Minibinder design against bacterial sulfide:quinone reductase

Target sequence: MRDKAEVIYITNESSLGDFGMDGMNFGSKDGVVPSQMFTESLFQERGVKAILAAHVERVDPGVVHYELLDGTKGEQSFDFAMLLPPFRGVDLKAFDAEGTDITDEVFAPSGFMKVDADYSPKPYEQWEASDWPKTYQSVKYDNVWAAGIAFAPPHQMSRPQQSPNGTMIAPAPPRTGMPSGVIGRAVAKTIAERIKHGGAGKVHTASMAEMGAACIASAGTGWRDGKAAAMTVFPIIPDKQKYGQSGRDTKETYGEIGLSAHWMKVMLHHLFIYKAKARPFWYLIPE

Starting binder sequence: DYKVFILIDSEDEDDLEEMEELAEELKEIFEDLKESGEATIETVADKMASFLQDNGYDAQSAPGFRFTMLYAEKGDIMVLIMVGKKSIVSLLFD

Predicted complex (target, then binder):
């Protein structure tokens, strides 16, 4: 069956292995390669065709319509499509105590909530890690928070590009559960302080410029024969003042490839089940 | 610096005592290597894998760059261990 299928990957990323952050190094005990080379080799090995730097404009029955970065329009027929559009916020409305619609004061046009971030428009060259939030409190009400992925980013994490037709081709940064958990913990601690101290207390912070993320992709089904790439990024928000042109720590921004990454994915899956069921017999052994 | 994360699971509740003892012995292996200054990802993984094999487990390691994973099983008991640099283990499990 696989030999009779044509598999086509359409992405707004400019290269394979970009991951919305201009790629990273992938490696094992046998060597290091750029994530672009690894992903290109994997696609060639698996017979996957790629259409890069493409904005999907519309999906009709059996046909995807797209625009390339050079302005060229294209169509791709399909029998099956997996559509993974970027996130946007829920269309919530906000009203003040008098019933006035204040949705545009509380939420960005994307539907994400405005928080303690610098939303002033500025070019890519002026983006700073300090533009991003620390408390995740609403711009309007300091007793309303947007944890996880619910807050409106002040800007992208990588340079946006635009076609001659004005179409934005801007890959989304990776989104994982780990920053959501760290943010949620900080927000929960702030709320607990307010309850403990009668509406006052310490405001806890979490900066995505000081935290990492992990993303694991795997192929294979067994405990002993699967393959994966286990990617880490640090910091999530690039900080060019601290880490130079890449904005990232190159020792901590890295992809582990192979069976070890696959078993790490399996361990994380079991750990989520363990914590949900409160089972014993896992241990973190410090230094 | 290095950290170790150990997961031990079984569907058989009669295994609880063996699982608890196993966890304590694996912890001791890591702590002993740290105290002697011999702890590396390789030495910890090798010693834990040898210990598991000596105790009848079918154990296998999968080395990586910043971490090594061990998988072992015996009867209904499954053991999964990550030995890695502090940064990656803390990121995943803190």
């Amino acid at each position: 069956m696989r030999d009779k299928a044509e598999v086509i990957y359409i992405t707004n990323e400019s290269s394979l292995g970009d991951f919305g952050m201009d790629g990273m190094n992938f490696g094992s005990k046998d060597g290091v390669v750029p994530s672009q080379m690894f992903t290109e080799s994997l696609f060639q090995e698996r017979g996957v065709k790629a259409i890069l730097a493409a904005h999907v404009e519309r999906v009709d029955p059996g046909v995807v319509h797209y625009e390339l970065l050079d302005g060229t329009k294209g169509e791709q027929s399909f029998d099956f499509a997996m559509l993974l559009p970027p996130f946007r916020g829920v269309d919530l409305k906000a009203f003040d105590a008098e019933g006035t619609d204040i949705t545009d004061e509380v939420f960005a046009p994307s539907g994400f909530m405005k928080v303690d971030a610098d939303y002033s428009p500025k070019p890519y060259e002026q983006w700073e890690a300090s533009d991003w939030p620390k408390t995740y409190q609403s711009v309007k009400y300091d007793n309303v928070w947007a944890a996880g992925i619910a807050f409106a980013p002040p800007h992208q994490m990588s340079r946006p590009q635009q076609s001659p037709n004005g179409t934005m081709i801007a890959p989304a940064p990776p989104r994982t559960g780990m920053p959501s958990g760290v943010i949620g913990r900080a927000v929960a601690k702030t709320i607990a302080e307010r309850i403990k101290h009668g509406g006052a207390g310490k405001v806890h912070t979490a900066s995505m410029a000081e935290m990492g993320a992990a993303c694991i992709a795997s192929a294979g089904t067994g405990w002993r024969d699967g393959k994966a790439a286990a990617m880490t990024v640090f910091p999530i928000i690039p900080d060019k003042q601290k880490y130079g042109q890449s904005g990232r720590d190159t020792k901590e921004t890295y992809g582990e490839i192979g069976l070890s990454a696959h078993w790490m994915k399996v361990m994380l899956h079991h750990l989520f089940i363990y914590k949900a069921k409160a089972r014993p017999f896992w241990y973190l052994i410090p230094e | 610096d290095y950290k170790v994360f150990i997961l031990i699971d079984s569907e058989d509740e009669d295994d609880l005592e063996e699982m608890e003892e196993l966890a304590e012995e694996l912890k001791e292996i890591f702590e002993d290597l740290k105290e002697s200054g011999e702890a590396t990802i390789e030495t910890v993984a090798d010693k834990m894998a040898s210990f598991l094999q000596d105790n009848g487990y079918d154990a296998q390691s999968a080395p990586g760059f910043r971490f090594t994973m061990l998988y072992a099983e015996k009867g209904d008991i499954m053991v999964l261990i990550m030995v890695g640099k502090k940064s990656i283990v803390s990121l995943l499990f803190d």

Every structure and outcome here is a computed prediction, with no laboratory measurement behind it.

1. F5H and L80F alter two binder strands. Phe5 lies against target residues including Met267, Leu271 and Trp282, and Leu80 against Val266 and Met267. The pair is predicted to leave binding about unchanged, so the starting sequence remains the working design. His5 keeps Met267 but loses Leu271, while Phe80 also reaches target His270; these shifts may offset each other.

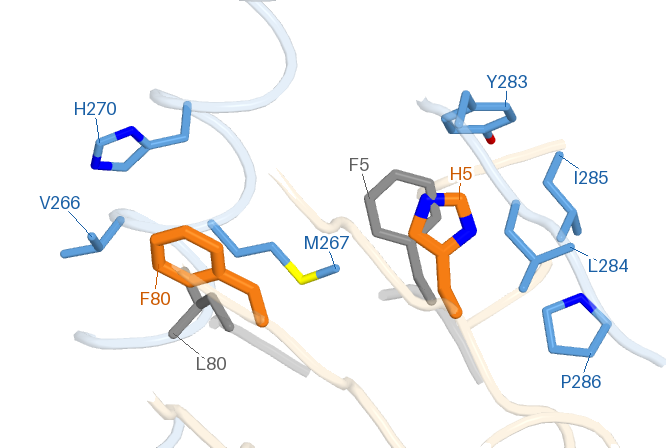
F5H and L80F near target Val266, Met267 and His270, with old side chains gray, new ones orange and target residues blue. In every panel, a dashed line is a polar contact in that particular model; only those that persist from model to model count as bonds in the text.

2. E11D shortens a loop residue that grazes target Arg279. Q60L replaces a strand glutamine that hydrogen-bonds to target Arg224 and rests on Trp263. The way I see it, the pair is a predicted loss for binding. Asp11 has no lasting contact, and Leu60 adds target Trp223 but cannot form the hydrogen bond. Either change could be responsible.

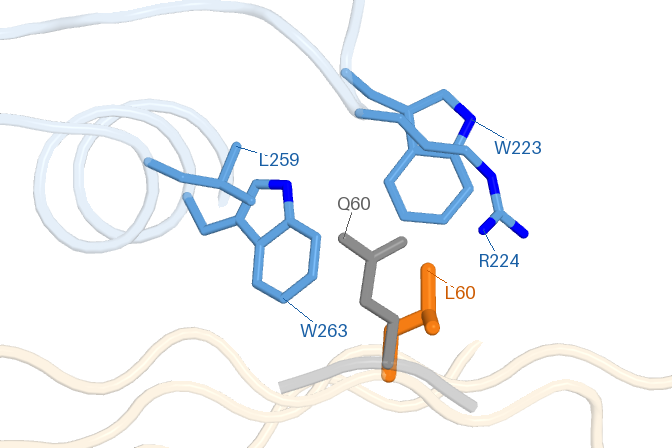
Q60L beside target Trp223, Arg224 and Trp263.

3. A23L enlarges a first-helix residue touching target Tyr283, and E73S removes a strand glutamate paired with target Arg224. Against the working design, this mutant likely loses on predicted binding. Leu23 gains no new partner, and Ser73 hardly reaches Arg224. The missing salt bridge may matter, though binder Arg66 also loses polar contacts.

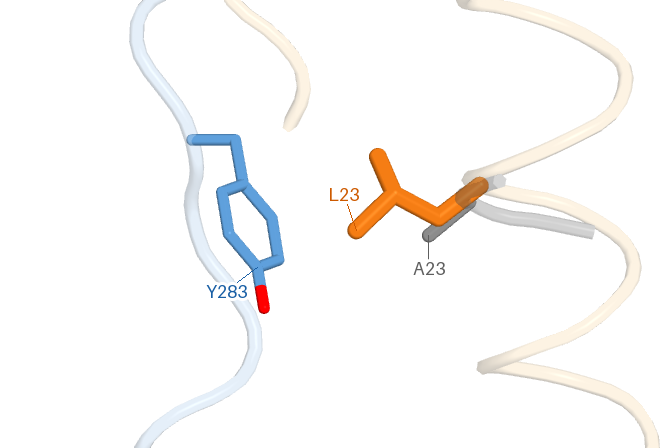
A23L beside target Tyr283.

4. K27M changes a first-helix lysine lying on target Ile285, and I88T a third-helix isoleucine lying on target Thr232. The mutant's predicted affinity increases, and it becomes the working design. Met27 stays on Ile285, while Thr88 hydrogen-bonds to target Glu252. An uncharged chain beside isoleucine and a hydroxyl beside glutamate both make chemical sense, but their contributions cannot be separated.

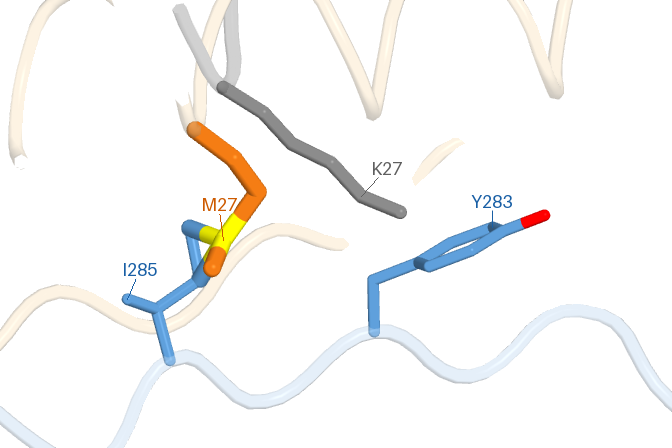
K27M near target Tyr283 and Ile285.

5. F65S replaces a loop ring touching target Gly27, Ser28 and Val32, and M78T shortens a strand residue touching target Trp223 and His270. Together they weaken predicted binding. Ser65 hydrogen-bonds to target Tyr254 but leaves the ring's partners behind, and Thr78 has no stable contact. The new bond probably cannot repay the lost packing.

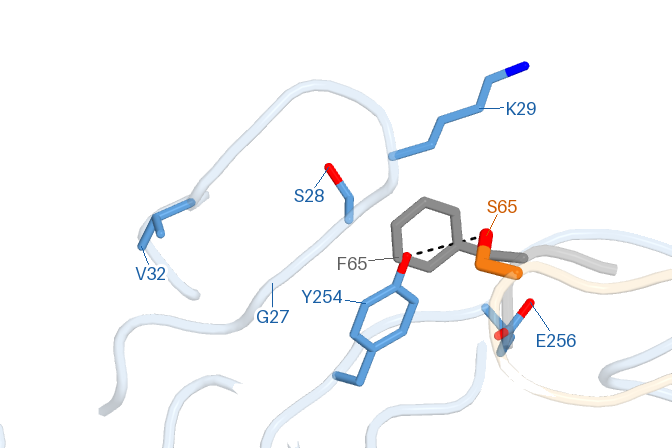
F65S among target Gly27, Ser28, Val32 and Tyr254.

6. E20Y and E31V replace first-helix glutamates, the former brushing target Tyr283 and the latter Ile285 and Glu287. I read the prediction as a loss for binding. Tyr20 settles on target Phe281, while Val31 makes no lasting contact. The cost may be indirect, since binder Ser87 loses its hydrogen bond to target Glu252 and binder Met78 leaves Trp223.

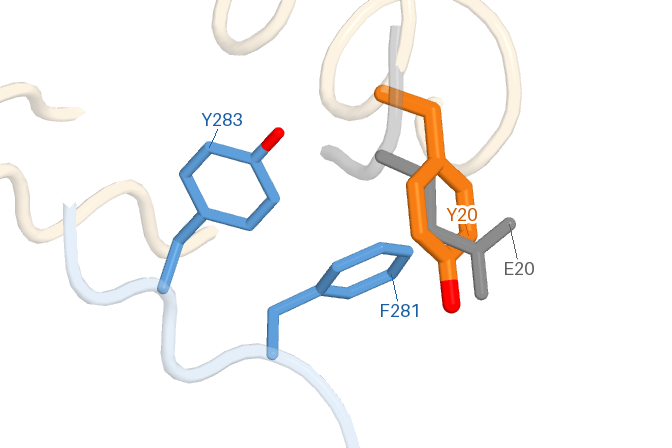
E20Y near target Phe281 and Tyr283.

7. F30L shrinks a first-helix residue on target Ile285, and E73D shortens the acid paired with target Arg224. This mutant likely ties on predicted binding, and the working design stands. Leu30 falls out of contact, but Asp73 keeps the salt bridge. This suggests that the ring is dispensable and that either acid can serve at 73.

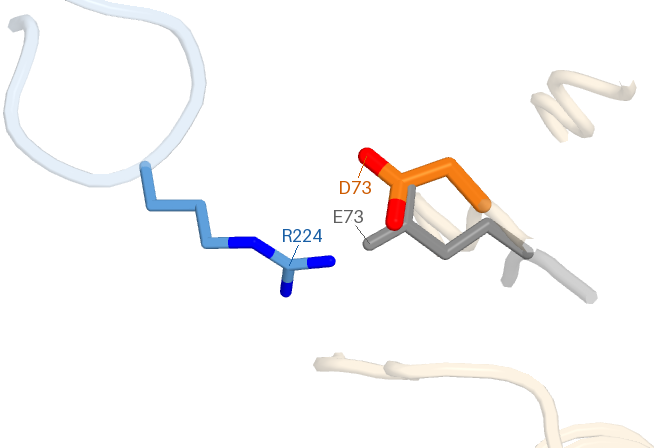
E73D beside target Arg224.

8. K86I and S87I alter the third helix, where Lys86 forms a salt bridge with target Glu287 and Ser87 hydrogen-bonds to target Glu252. Predicted affinity drops sharply. No reliable pose emerges, so the new contacts are unknown. Isoleucine can make neither polar interaction, and placing it beside these acids is plausibly unfavorable.

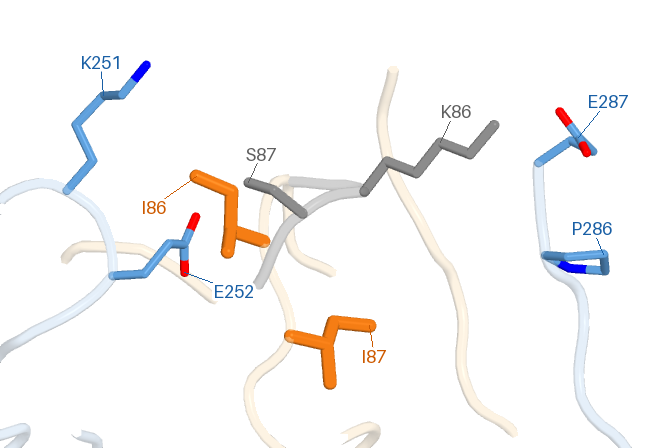
K86I and S87I overlaid on the working design's pose, near target Glu252 and Glu287.

9. L7F enlarges a strand residue set against target His270, Leu271 and Tyr274. L70E puts a charge on a strand position that only grazes target Trp263. The pair greatly weakens predicted binding. The model cannot place this mutant with confidence. The ring might crowd the target helix, or the glutamate might disturb the binder's fold.

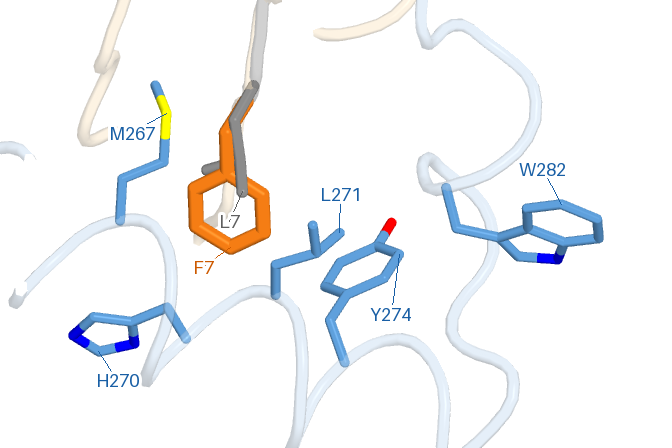
L7F near target His270, Leu271 and Tyr274.

10. E20L replaces the glutamate brushing target Tyr283. R66T shortens a loop arginine that lies on target Tyr254 and bonds through its backbone to Glu256. As I see it, this is a large predicted loss. Leu20 meets target Trp282, and Thr66 keeps both loop contacts, so the contacts explain little. Losing a positive charge near the target's acids is one possibility.

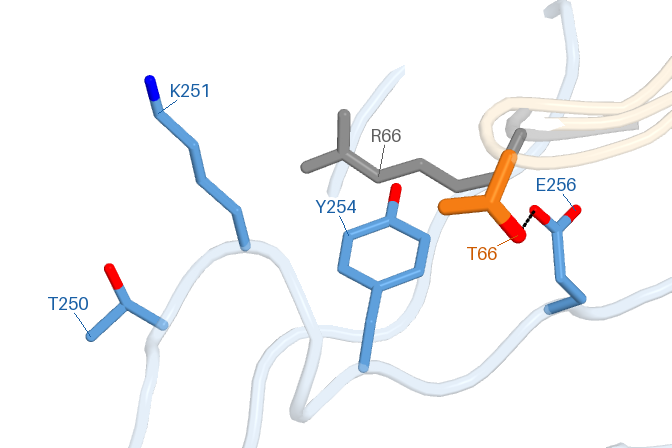
R66T near target Lys251, Tyr254 and Glu256.

11. A39V changes a loop residue with no regular target contact, and Q60L again removes the glutamine bonded to target Arg224. Against the working design, the mutant likely loses on predicted binding. Val39 stays clear of the target, while Leu60 touches Arg224 and Trp263 without the hydrogen bond. That loss may contribute, though an indirect effect of Val39 remains possible.

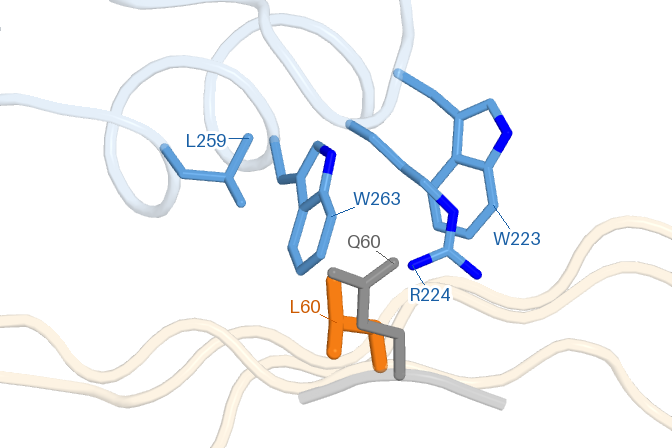
Q60L near target Arg224, Leu259 and Trp263.

12. F67S removes a loop ring resting on target Glu256, Ser260 and Met264, and M78F replaces the methionine on target Trp223 and His270. The mutant's predicted affinity decreases. Phe78 keeps both partners, but Ser67 scarcely reaches Met264, and binder Arg66 loses its backbone bond to Glu256. The ring at 67 may help seat the whole loop.

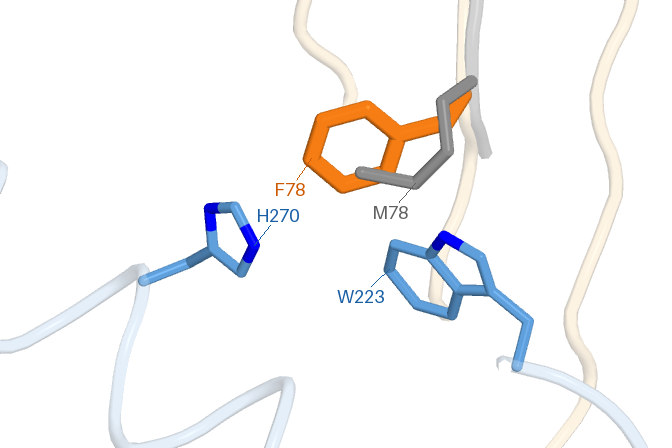
M78F beside target Trp223 and His270.

13. D9Q replaces a strand aspartate that hydrogen-bonds to target Tyr274 and pairs with Arg279. G64R enlarges a loop glycine lightly touching target Lys29, Glu256 and Ser260. The pair severely weakens predicted binding. There is no dependable pose to inspect. Arginine may be too bulky for this loop position, although the change at 9 could contribute.

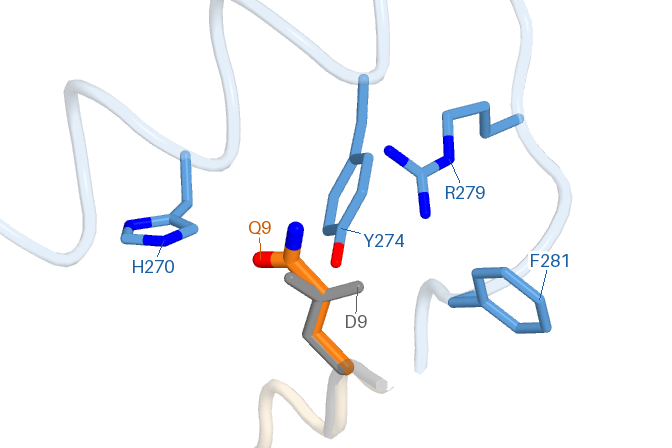
D9Q overlaid on the working design's pose, near target Tyr274 and Arg279.

14. E20I replaces the glutamate brushing target Tyr283, and S87Q lengthens the serine bonded to target Glu252. I read this as a predicted gain, and the mutant becomes the working design. Ile20 has no steady partner, while Gln87 lies against Glu252. Elsewhere, binder Leu7 gains target Met267 and binder Phe65 gains target Asn25. Better overall seating may explain it, but neither change can be credited alone.

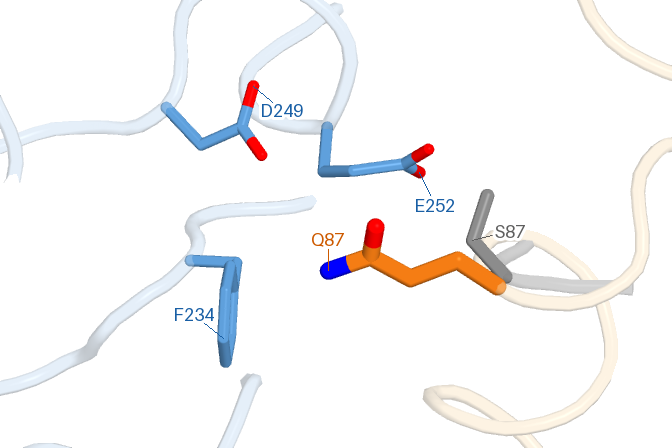
S87Q near target Phe234, Asp249 and Glu252.

15. D9L and Q60L remove the side chains hydrogen-bonded to target Tyr274 and Arg224, respectively. Predicted binding is likely a tie, and the working design is kept. Leu9 meets target His270, and Leu60 lies on Trp223 and Arg224. Nonpolar packing may compensate. Neither bond appears essential here, which cautions against blaming the earlier losses on positions 9 or 60 alone.

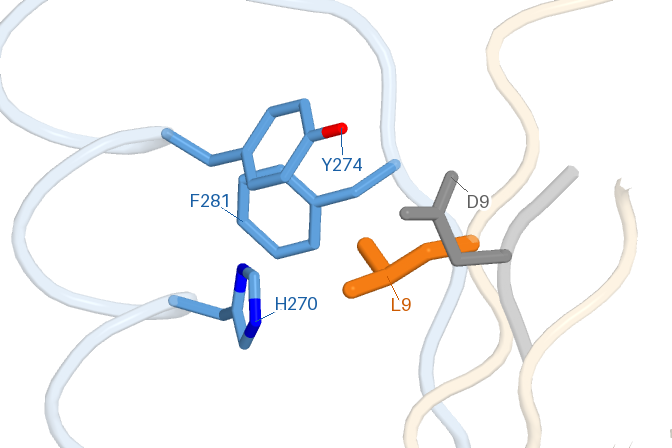
D9L near target His270, Tyr274 and Phe281.

16. F65Q replaces the loop ring touching target Asn25, Gly27, Ser28, Val32 and Tyr254. L92F enlarges a third-helix residue on target Met264. Predicted affinity falls steeply. Gln65 keeps Tyr254 and meets target Lys29 but gives up the ring's other side-chain contacts, while Phe92 adds target Ala214 and Thr232. As with F65S, losing the ring is a likely cause, though Phe92 may also crowd its site.

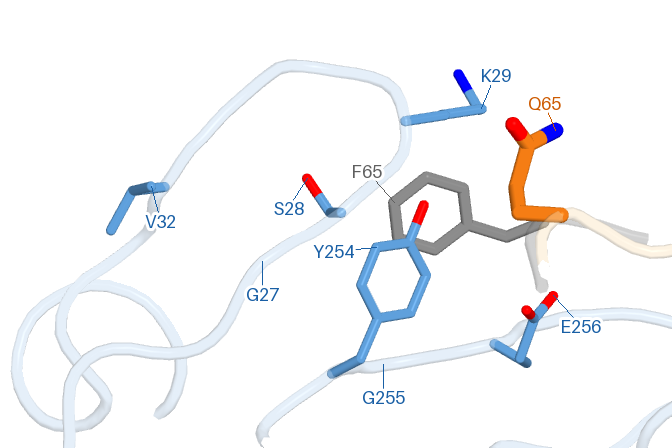
F65Q among target Gly27, Ser28, Lys29, Val32 and Tyr254.

The best design is mutant 14, carrying E20I, K27M, S87Q and I88T. It is predicted to bind far better than the start, with a confidently modelled interface.

Final binder sequence: DYKVFILIDSEDEDDLEEMIELAEELMEIFEDLKESGEATIETVADKMASFLQDNGYDAQSAPGFRFTMLYAEKGDIMVLIMVGKKQTVSLLFD

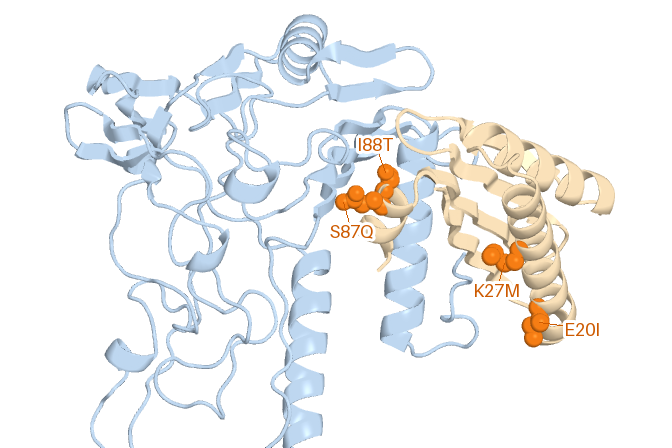
The final complex, with the target pale blue, the binder pale orange and the changed side chains as orange spheres.

The predictions favor a broad nonpolar face against the target helix carrying Trp263, Met264, Met267 and Leu271. Binder Phe5, Leu7, Met69, Tyr71, Leu80, Met82, Leu92 and Phe93 supply it, with Met78 reaching target Trp223 and His270. In the binder's loop, they favor rings at 65 and 67, arginine at 66 and glycine at 64, with the loop backbone bonded to target Glu256.

Around that core, they favor polar partners for target charges: binder Lys86 for Glu287, Gln87 and Thr88 for Glu252, and Asp58 and an acid at 73 near Arg224. The best design also has nonpolar Ile20 and Met27, although other nonpolar residues at 20 appear in losing mutants. Binder positions 9, 30 and 60 show some tolerance.

The changes to avoid are polar replacements for the loop rings, isoleucines at 86 and 87, and the pairs L7F with L70E, E20L with R66T, and D9Q with G64R. Since every mutant carries two changes, these single-position preferences remain inferences.